# Reading a minibinder's interface with an enterobacterial decarboxylase

The starting design is an 83-residue helical minibinder set against a mostly loop-lined surface of a decarboxylase from Enterobacteriaceae. The target sequence may cover just one domain.

Target: MPFVRIMTGDRYSEIQQKQISDILHQALTETFAVPAQDRFHFFECFAAGDRYIDRHYLSTGRTEGAILFNIVAGKPRSTEQKSALYRQLAAQLNEKMGIDGGDVMVVIQFTAAEDWSFSGGKRYQP

Starting design: SYRPGSPEEQEQLRQIAERLRRFREENAEPMTAEQRAALLRAAGVSPEDIERLVRIYHSPPDLEAAVKDALENGGGIEYLLLP

Backbone model:
């Protein structure tokens, strides 16, 4: 784990969505020690009338290519690990896909173990 | 809520990390699930936790990375079991 909601406009193709997912997964494995097979990525693609985002709030300028990564996790990570994730994700999206860092937004939501049911109606008990 | 690993739990994680490193250095072939379970048992991990850890961490690289992460974050066995 974690799972991630990847919120975009309608700009990215299925091939580009897979590439975004691959870049994110590599960053999670390298900075958060996420197991290689733990991929839970969900794309939410909004038509133009279905999202409204500020172009300049703490950004050099957002475009129609803006992405919000909503990461939901149960393991606490250090400030250093989070900073490394943010840097690698933005850097790799830029290097491999030409996505500007001003278009990359990340929010991490921390949860307790009891907030999870992975299957079968069972509360997760670590 | 997350709690720090006890000194005993931290020592268990250090023993696990060292045994994983030695196995990797001394063996050309990947450690089996049974060998991972035996390694965890030798480090004093409970049978219940062993069963869950083997199910969560499918490979020696995944387990080794997770143990290092737990040590760096001051965690114990419970940290490894968090989602």
């Amino acid at each position: 784990m974690p799972f991630v909601r990847i919120m975009t406009g309608d700009r990215y193709s299925e091939i580009q969505q897979k590439q975004i997912s691959d870049i994110l997964h590599q960053a999670l494995t390298e900075t958060f020690a996420v197991p290689a097979q733990d991929r839970f990525h969900f794309f939410e693609c909004f038509a133009a009338g279905d999202r409204y985002i500020d172009r300049h709030y703490l950004s050099t300028g957002r475009t129609e290519g803006a992405i919000l990564f909503n990461i939901v996790a149960g393991k606490p990570r250090s400030t250093e690990q989070k900073s490394a994730l943010y840097r690698q994700l933005a850097a790799q999206l830029n290097e491999k896909m030409g996505i500007d860092g001003g278009d990359v937004m990340v929010v991490i939501q921390f949860t307790a173990a009891e907030d999870w049911s992975f299957s079968g109606g069972k509360r997760y008990q670590p | 809520s997350y709690r720090p690993g006890s000194p005993e739990e931290q020592e268990q994680l250090r023993q696990i990390a060292e045994r994983l490193r030695r196995f990797r250095e001394e063996n050309a072939e990947p450690m089996t699930a049974e060998q991972r379970a035996a390694l965890l048992r030798a480090a004093g991990v409970s049978p219940e936790d062993i069963e869950r850890l083997v199910r969560i961490y499918h490979s020696p690289p995944d387990l080794e990375a997770a143990v290092k992460d737990a040590l760096e974050n001051g965690g114990g066995i419970e940290y490894l079991l968090l989602p």

All structures here are computed, and every outcome comes from comparing predicted interfaces, not from measurement.

The binder's last residue, Pro83, nestles among the target's Met1, Gly74, Trp116, Phe118 and Tyr124. Nearby, binder Tyr79 and Leu82 lie against the target's Lys75, while binder Arg52 and Leu81 meet the end of the target chain. Along binder helix 4, Asp62 hydrogen-bonds to the backbone of the target's Ala36, and Asp69 and Asn73 to its Gln81.

Each round changes the current lead, meaning the best design so far, and is compared with it.

## Round 1: Position 62

What happens with serine in place of Asp62?

Result: The variant is predicted to bind more weakly. On helix 4, aspartate touches the target's Pro35 and hydrogen-bonds to the backbone of its Ala36. Serine keeps only the Pro35 contact, probably because it is too short to bond as the carboxylate does. Binder Leu82 gains contact with the target's Pro126, but Asp62 stays.

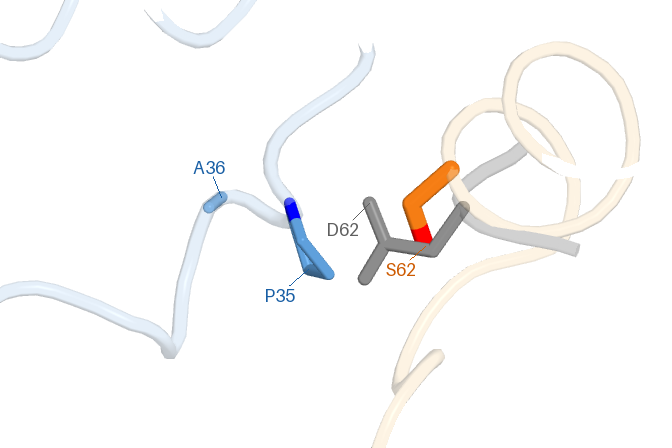
Serine in place of Asp62 near the target's Pro35 and Ala36, with the old side chain gray, the new one orange and target residues blue. In every panel, a dashed line is a polar contact in that particular model; the text counts only contacts that most of the models share.

## Round 2: Positions 69 and 79

How does the binder fare with phenylalanine in place of Asp69 and tryptophan in place of Tyr79?

Result: The pair is computed to be strongly unfavorable. Phenylalanine spreads over the target's Thr31, Phe32, Ala33 and Gln81 but cannot make aspartate's hydrogen bond to Gln81. On helix 5, tryptophan reproduces tyrosine's contacts with the target's Lys75 and Pro76. The lost bond or the added bulk could be responsible, and neither change is kept.

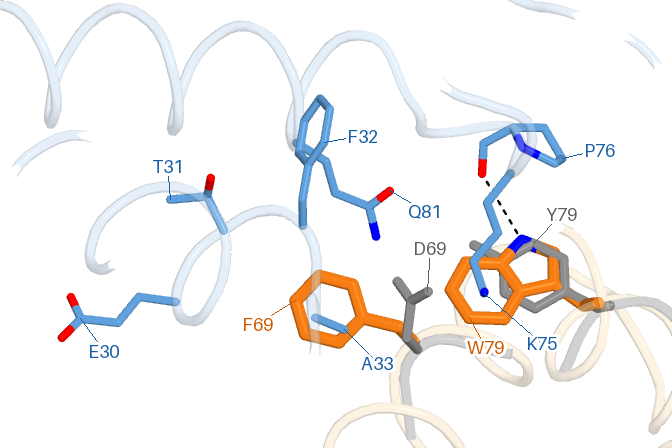
Phenylalanine at 69 and tryptophan at 79, with the target's Phe32, Ala33, Lys75, Pro76 and Gln81.

## Round 3: Positions 56 and 62

What follows from leucine in place of Ile56 and phenylalanine in place of Asp62?

Result: Predicted binding is much weaker. Ile56, on helix 3, only grazes the target's Tyr124, whereas Asp62 bonds to the target backbone. An aromatic ring cannot supply that bond and may crowd the loop. The variant has no reliable placement, so this remains an inference, and both changes are dropped.

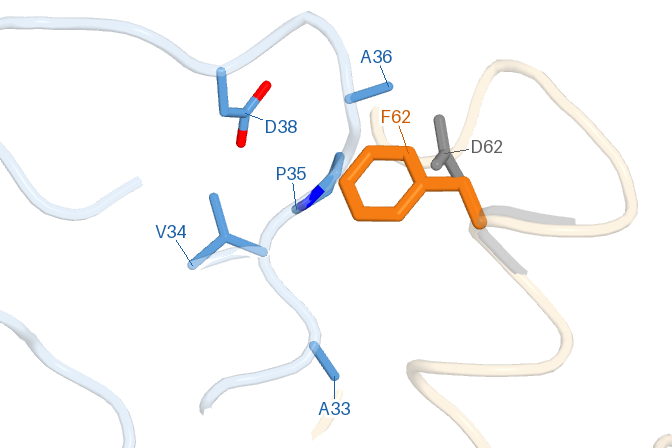
Phenylalanine in place of Asp62, laid onto the earlier design's pose beside the target's Pro35, Ala36 and Asp38.

## Round 4: Positions 1 and 62

What is the effect of alanine in place of Ser1 and serine in place of Asp62?

Result: This variant is predicted to bind far more weakly and is set aside. Serine at 62 again loses the bond to the target's Ala36. Position 1 brushes the target's Ala112 with either side chain, and binder Leu82 gains a backbone bond to the target's Lys75. These contacts do not explain why the loss exceeds that in round 1.

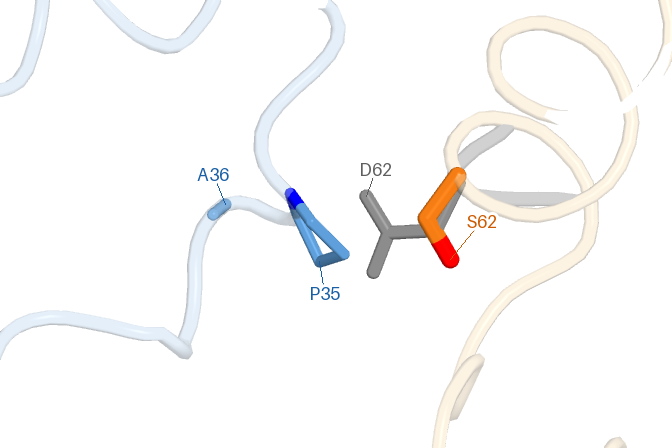
Serine in place of Asp62, beside the target's Pro35 and Ala36.

## Round 5: Position 82

What does asparagine in place of Leu82 do?

Result: The change is computed to be unfavorable. In the binder's tail, leucine rests against the target's Lys75. Asparagine also reaches the target's Met1, Gly74 and Ala113, and bonds to the backbones of Lys75 and Thr111. However, the binder shifts, and its Arg52, Tyr57 and Asn73 lose bonds to the target's Gln125, Lys75 and Gln81, respectively. Those losses seem to outweigh the local gain, so leucine remains.

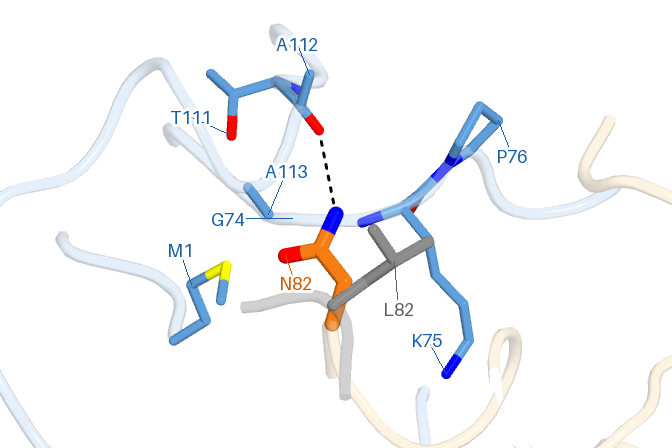
Asparagine in place of Leu82, among the target's Met1, Gly74, Lys75, Thr111 and Ala113.

## Round 6: Positions 73 and 80

What comes of tyrosine in place of Asn73 and glutamate in place of Leu80?

Result: Much weaker binding is predicted, and the current lead stands. Asn73, on helix 4, hydrogen-bonds to the target's Gln81, while Leu80, on helix 5, scarcely meets the target's Lys75. Replacing a compact amide with a ring, or a hydrophobic group with a charge, could each be disruptive. Without a dependable model of the complex, the cause stays open.

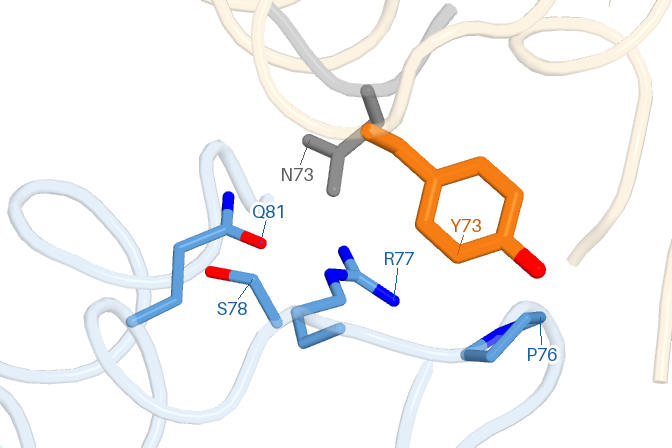
Tyrosine in place of Asn73, near the target's Pro76, Arg77, Ser78 and Gln81.

## Round 7: Positions 81 and 83

How does the design respond to asparagine in place of Leu81 and leucine in place of Pro83?

Result: Together they are computed to be highly unfavorable, and neither is retained. Binder Leu81 lies against the target's Pro126 and bonds through its backbone to Tyr124, while Pro83 sits by the target's aromatic cluster. The new contacts cannot be modelled with confidence. Losing leucine's nonpolar surface or proline's rigidity might loosen the tail.

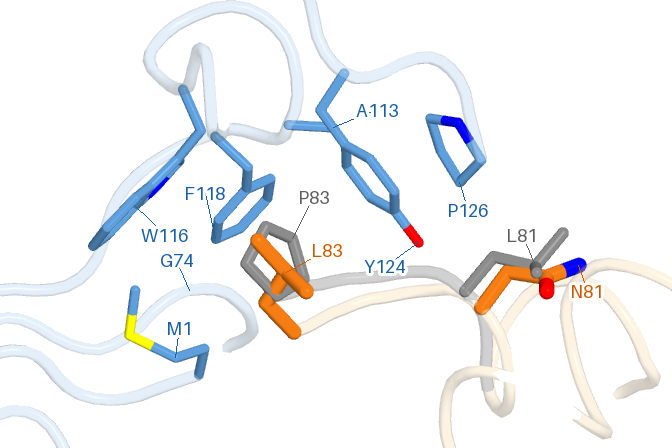
Asparagine at 81 and leucine at 83, with the target's Met1, Trp116, Phe118, Tyr124 and Pro126.

## Round 8: Positions 65 and 69

What happens with valine in place of Ala65 and asparagine in place of Asp69?

Result: The design is predicted to bind more weakly, so both are left behind. Valine turns a glancing contact with the target's Ala33 into a fuller one, and asparagine preserves aspartate's contacts with Ala33 and Gln81. Despite some gains elsewhere, binder Arg52 and Asp62 lose their bonds to the target backbone at Gln125 and Ala36, and Tyr57 leaves the target's Pro35. Helix 4 may sit slightly differently.

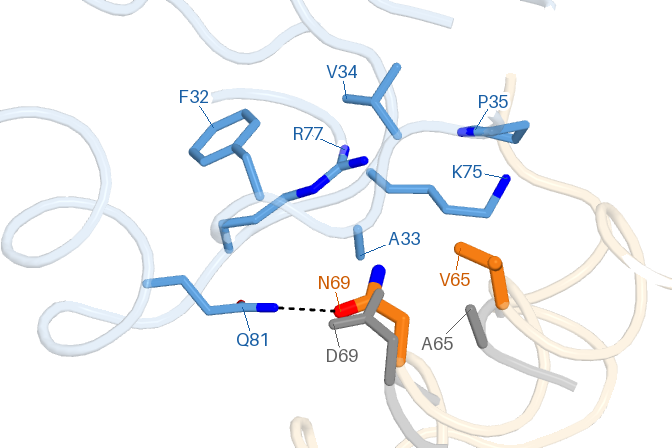
Valine at 65 and asparagine at 69, near the target's Phe32, Ala33, Pro35 and Gln81.

## Round 9: Positions 69 and 73

What is the effect of serine in place of Asp69 and aspartate in place of Asn73?

Result: Predicted binding weakens sharply, and the pair is discarded. Both original residues hydrogen-bond to the target's Gln81. Serine has a shorter reach, and aspartate lacks asparagine's hydrogen-bond donor. The binder's position becomes too uncertain to tell which matters.

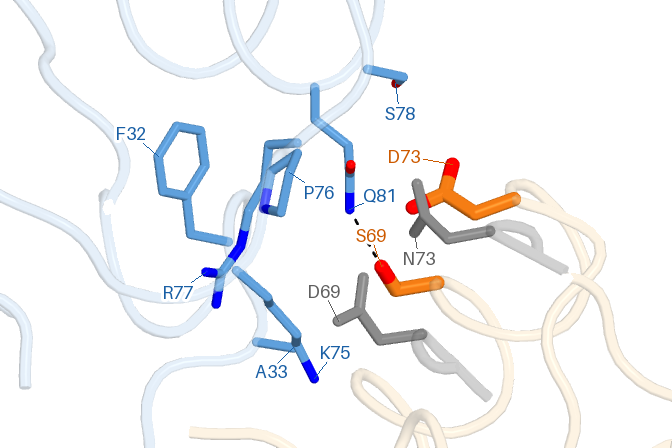
Serine at 69 and aspartate at 73, with the target's Ala33, Arg77, Ser78 and Gln81.

## Round 10: Position 80

What does glutamate in place of Leu80 do by itself?

Result: It is computed to be strongly unfavorable, with no trustworthy placement of the binder. Leucine hardly contacts the target's Lys75, so its interface role explains little. It may instead support the binder's fold or tail. This change alone could account for round 6, leaving tyrosine at 73 unjudged. Leu80 stays.

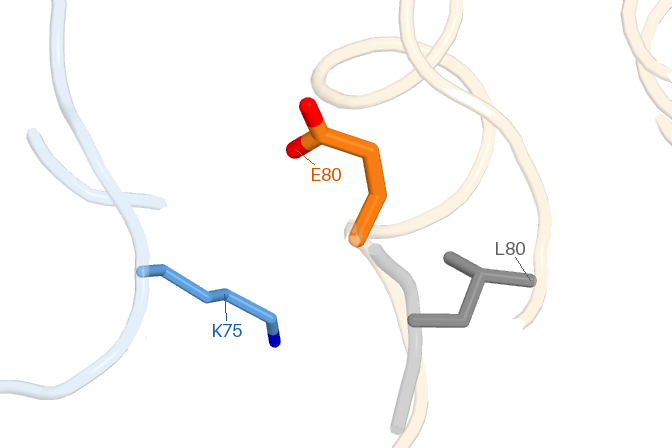
Glutamate in place of Leu80, laid onto the earlier design's pose near the target's Lys75.

## Round 11: Positions 58 and 69

What follows from leucine in place of His58 and glutamine in place of Asp69?

Result: Weaker binding is predicted, and the current lead is unchanged. From a binder loop, leucine meets the target's Gln37 more fully than histidine does, though its side chain cannot hydrogen-bond. The longer glutamine still touches the target's Ala33 but bonds to the Phe32 backbone instead of Gln81. That switch may be costly, although neither change is tested alone.

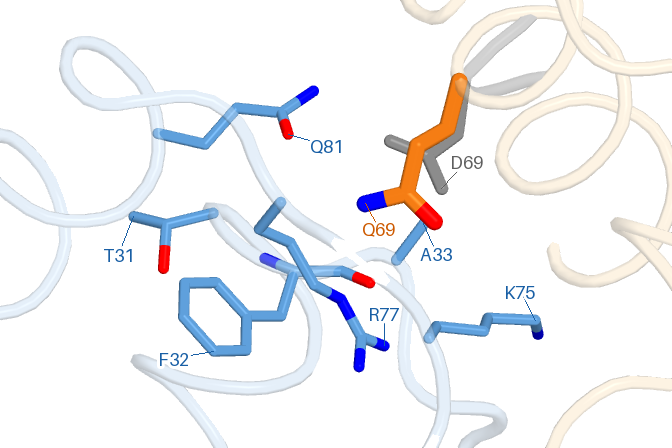
Glutamine in place of Asp69, beside the target's Phe32, Ala33 and Gln81.

## Round 12: Position 83

How does the binder fare with tryptophan in place of Pro83?

Result: It is predicted to bind much more weakly. Tryptophan keeps proline's partners and adds the target's Ala73 and Ala113, plus a backbone bond to Arg77. The tail gains further contacts, but binder Tyr57, Asn73 and Tyr79 lose hydrogen bonds to the target's Lys75, Gln81 and Pro76, respectively. Accommodating the large ring probably strains the wider interface, and proline is retained.

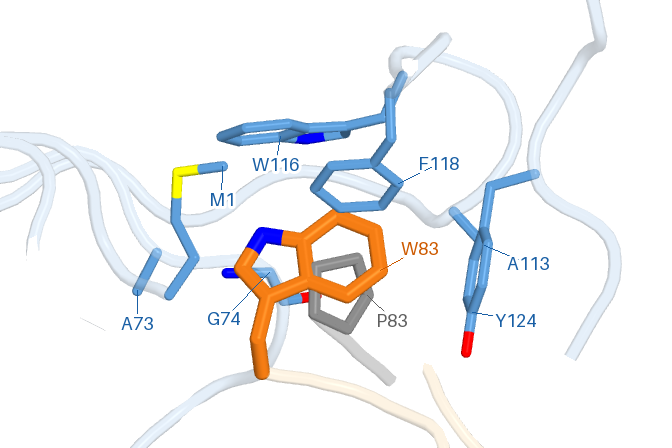
Tryptophan in place of Pro83, among the target's Met1, Gly74, Trp116, Phe118 and Tyr124.

## Round 13: Position 65

What does valine in place of Ala65 do by itself?

Result: The change is computed to be unfavorable and is not kept. As in round 8, valine makes fuller contact with the target's Ala33, which does not explain the loss. Its branched side chain suits a helix less well than alanine, so the cost may lie within helix 4.

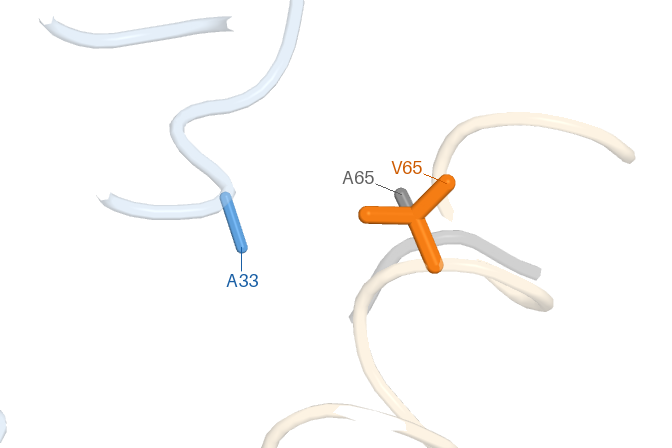
Valine in place of Ala65, next to the target's Ala33.

## Round 14: Positions 57 and 82

What comes of methionine in place of Tyr57 and glutamate in place of Leu82?

Result: Far weaker binding is predicted, so both original loop residues stay. Tyr57 leans on the target's Pro35 and hydrogen-bonds to Lys75, whose other neighbors include binder Leu82. Methionine lacks tyrosine's hydroxyl, and glutamate puts a charge where a nonpolar group sat. Either might hurt, but the complex is too uncertain to show how.

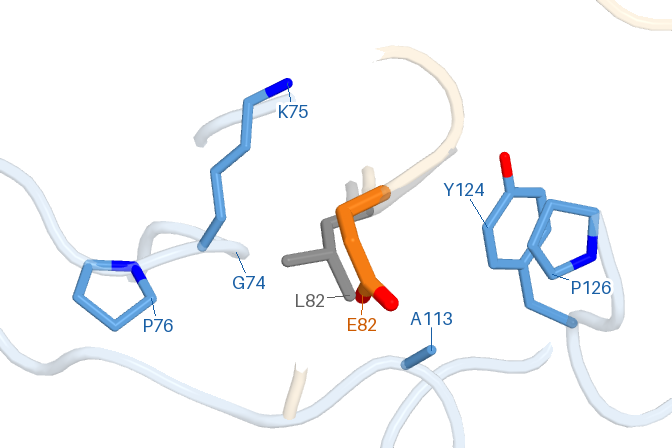
Glutamate in place of Leu82, near the target's Gly74, Lys75, Tyr124 and Pro126.

## Round 15: Positions 56 and 69

What happens with arginine in place of Ile56 and asparagine in place of Asp69?

Result: The variant is predicted to bind more tightly and becomes the current lead. Arginine hydrogen-bonds to the target's Tyr124, which isoleucine only skims, although it also brings positive charge close to the target's Lys75. Asparagine maintains the contacts with the target's Ala33 and Gln81. Binder Leu82 gains a backbone bond to the target's Lys75 and contact with Pro126. Arginine's new bond plausibly helps, but the gain belongs to the pair.

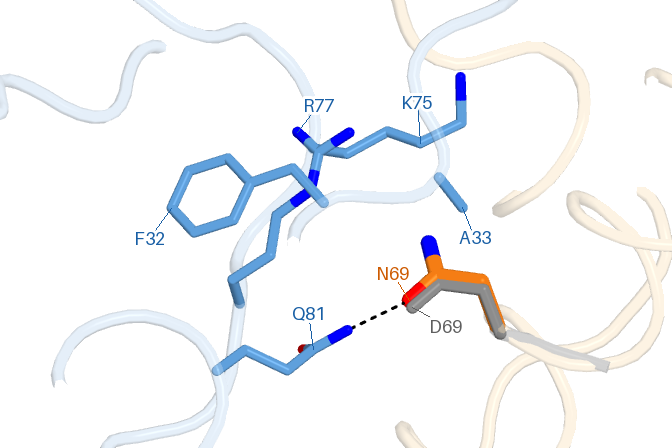
Asparagine in place of Asp69, with the target's Ala33, Arg77 and Gln81.

## Round 16: Position 58

What is the effect of arginine in place of His58?

Result: This change is computed to be favorable and is carried forward. Histidine only brushes the target's Gln37, whereas arginine lies along it and hydrogen-bonds to it. A long side chain tipped with donors appears to suit this polar loop. Leucine in round 11 offered contact without the bond, though it came with another change.

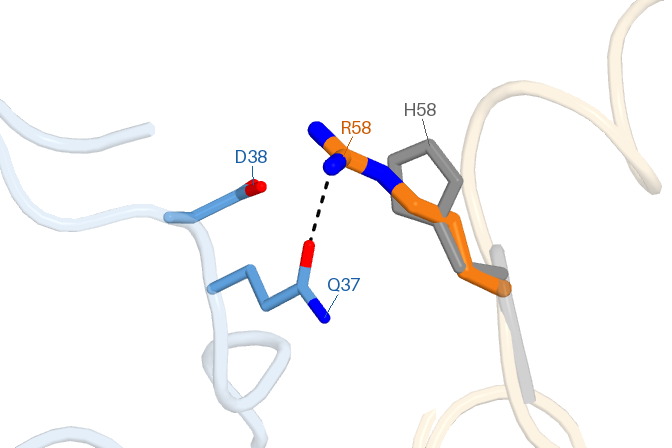
Arginine in place of His58, beside the target's Gln37 and Asp38.

## Round 17: Positions 52 and 65

What follows from histidine in place of Arg52 and proline in place of Ala65?

Result: Predicted binding is much weaker, and neither change is kept. On helix 3, histidine still touches the target's Pro126 and bonds to its backbone, but arginine's bond to Gln125 is gone. Proline makes no lasting target contact and may distort helix 4. Binder Tyr57, Glu78 and Pro83 also lose interactions with the target's Lys75, Pro126 and Met1, respectively. The two effects cannot be separated.

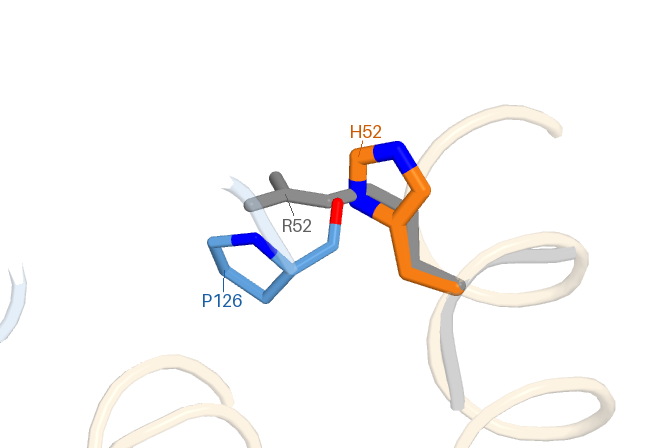
Histidine in place of Arg52 near the target's Pro126, with the old binder laid onto the new pose.

## Round 18: Positions 60 and 69

How does the design respond to glycine in place of Pro60 and serine in place of Asn69?

Result: It is predicted to bind more tightly, and both changes join the current lead. Neither residue at 60, on helix 4, makes steady target contact. Serine gives up contact with the target's Ala33 but keeps the Gln81 bond. Binder Ala65 now settles against Ala33, and binder Glu72 bonds to the target's Ser78 while nearing the like-charged Glu80. A smaller side chain or freer backbone may let the helix settle. Unlike in round 9, serine here has Asn73 alongside it.

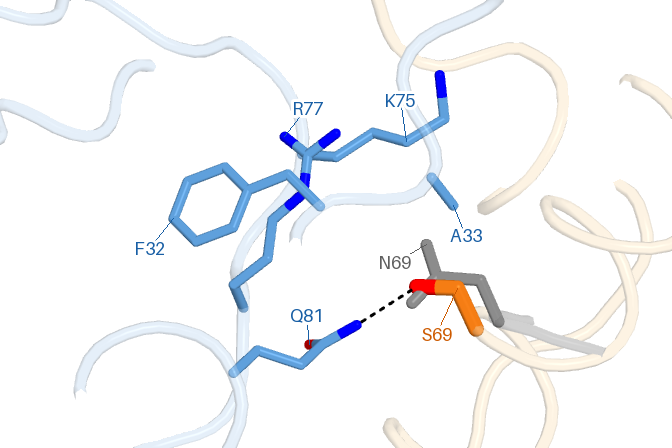
Serine in place of Asn69, near the target's Ala33, Arg77 and Gln81.

## The final design

The best design overall differs from the start by Arg56, Arg58, Gly60 and Ser69. It is predicted to bind far more tightly, with a confidently modelled interface.

Final design: SYRPGSPEEQEQLRQIAERLRRFREENAEPMTAEQRAALLRAAGVSPEDIERLVRRYRSGPDLEAAVKSALENGGGIEYLLLP

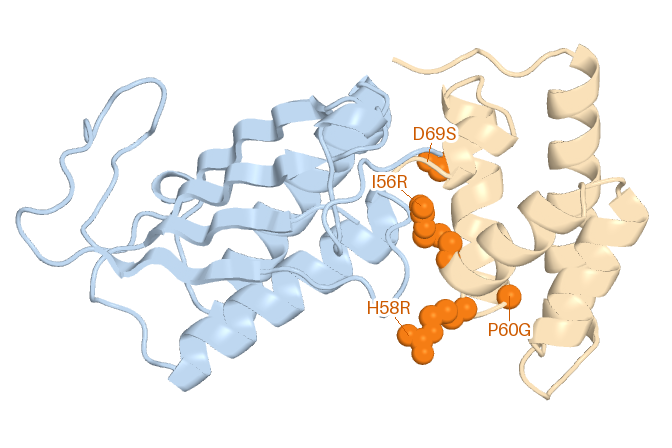
The whole final complex, with the target pale blue, the binder pale orange and side chains that differ from the start as orange spheres.

## What this target wants from a binder

The predictions favor a tail ending in compact proline at 83, against the target's Trp116, Phe118 and Tyr124, preceded by leucines at 80 to 82. Binder tyrosines at 57 and 79 offer both ring surface and hydrogen bonds around the target's Pro35, Lys75 and Pro76.

Elsewhere they favor polar side chains of suitable reach. Binder arginines at 52, 56 and 58 bond to the target's Gln125, Tyr124 and Gln37, with only Arg58 tested alone. Along helix 4, the preferred set is aspartate at 62 for the target's Ala36 backbone, small alanine at 65, and serine at 69 with asparagine at 73 for its Gln81. Serine's advantage is seen only together with Gly60.

The predictions argue against serine at 62, valine at 65, glutamate at 80, asparagine at 82 and tryptophan at 83. Above all, they discourage adding local contact at the expense of hydrogen bonds across the rest of the interface.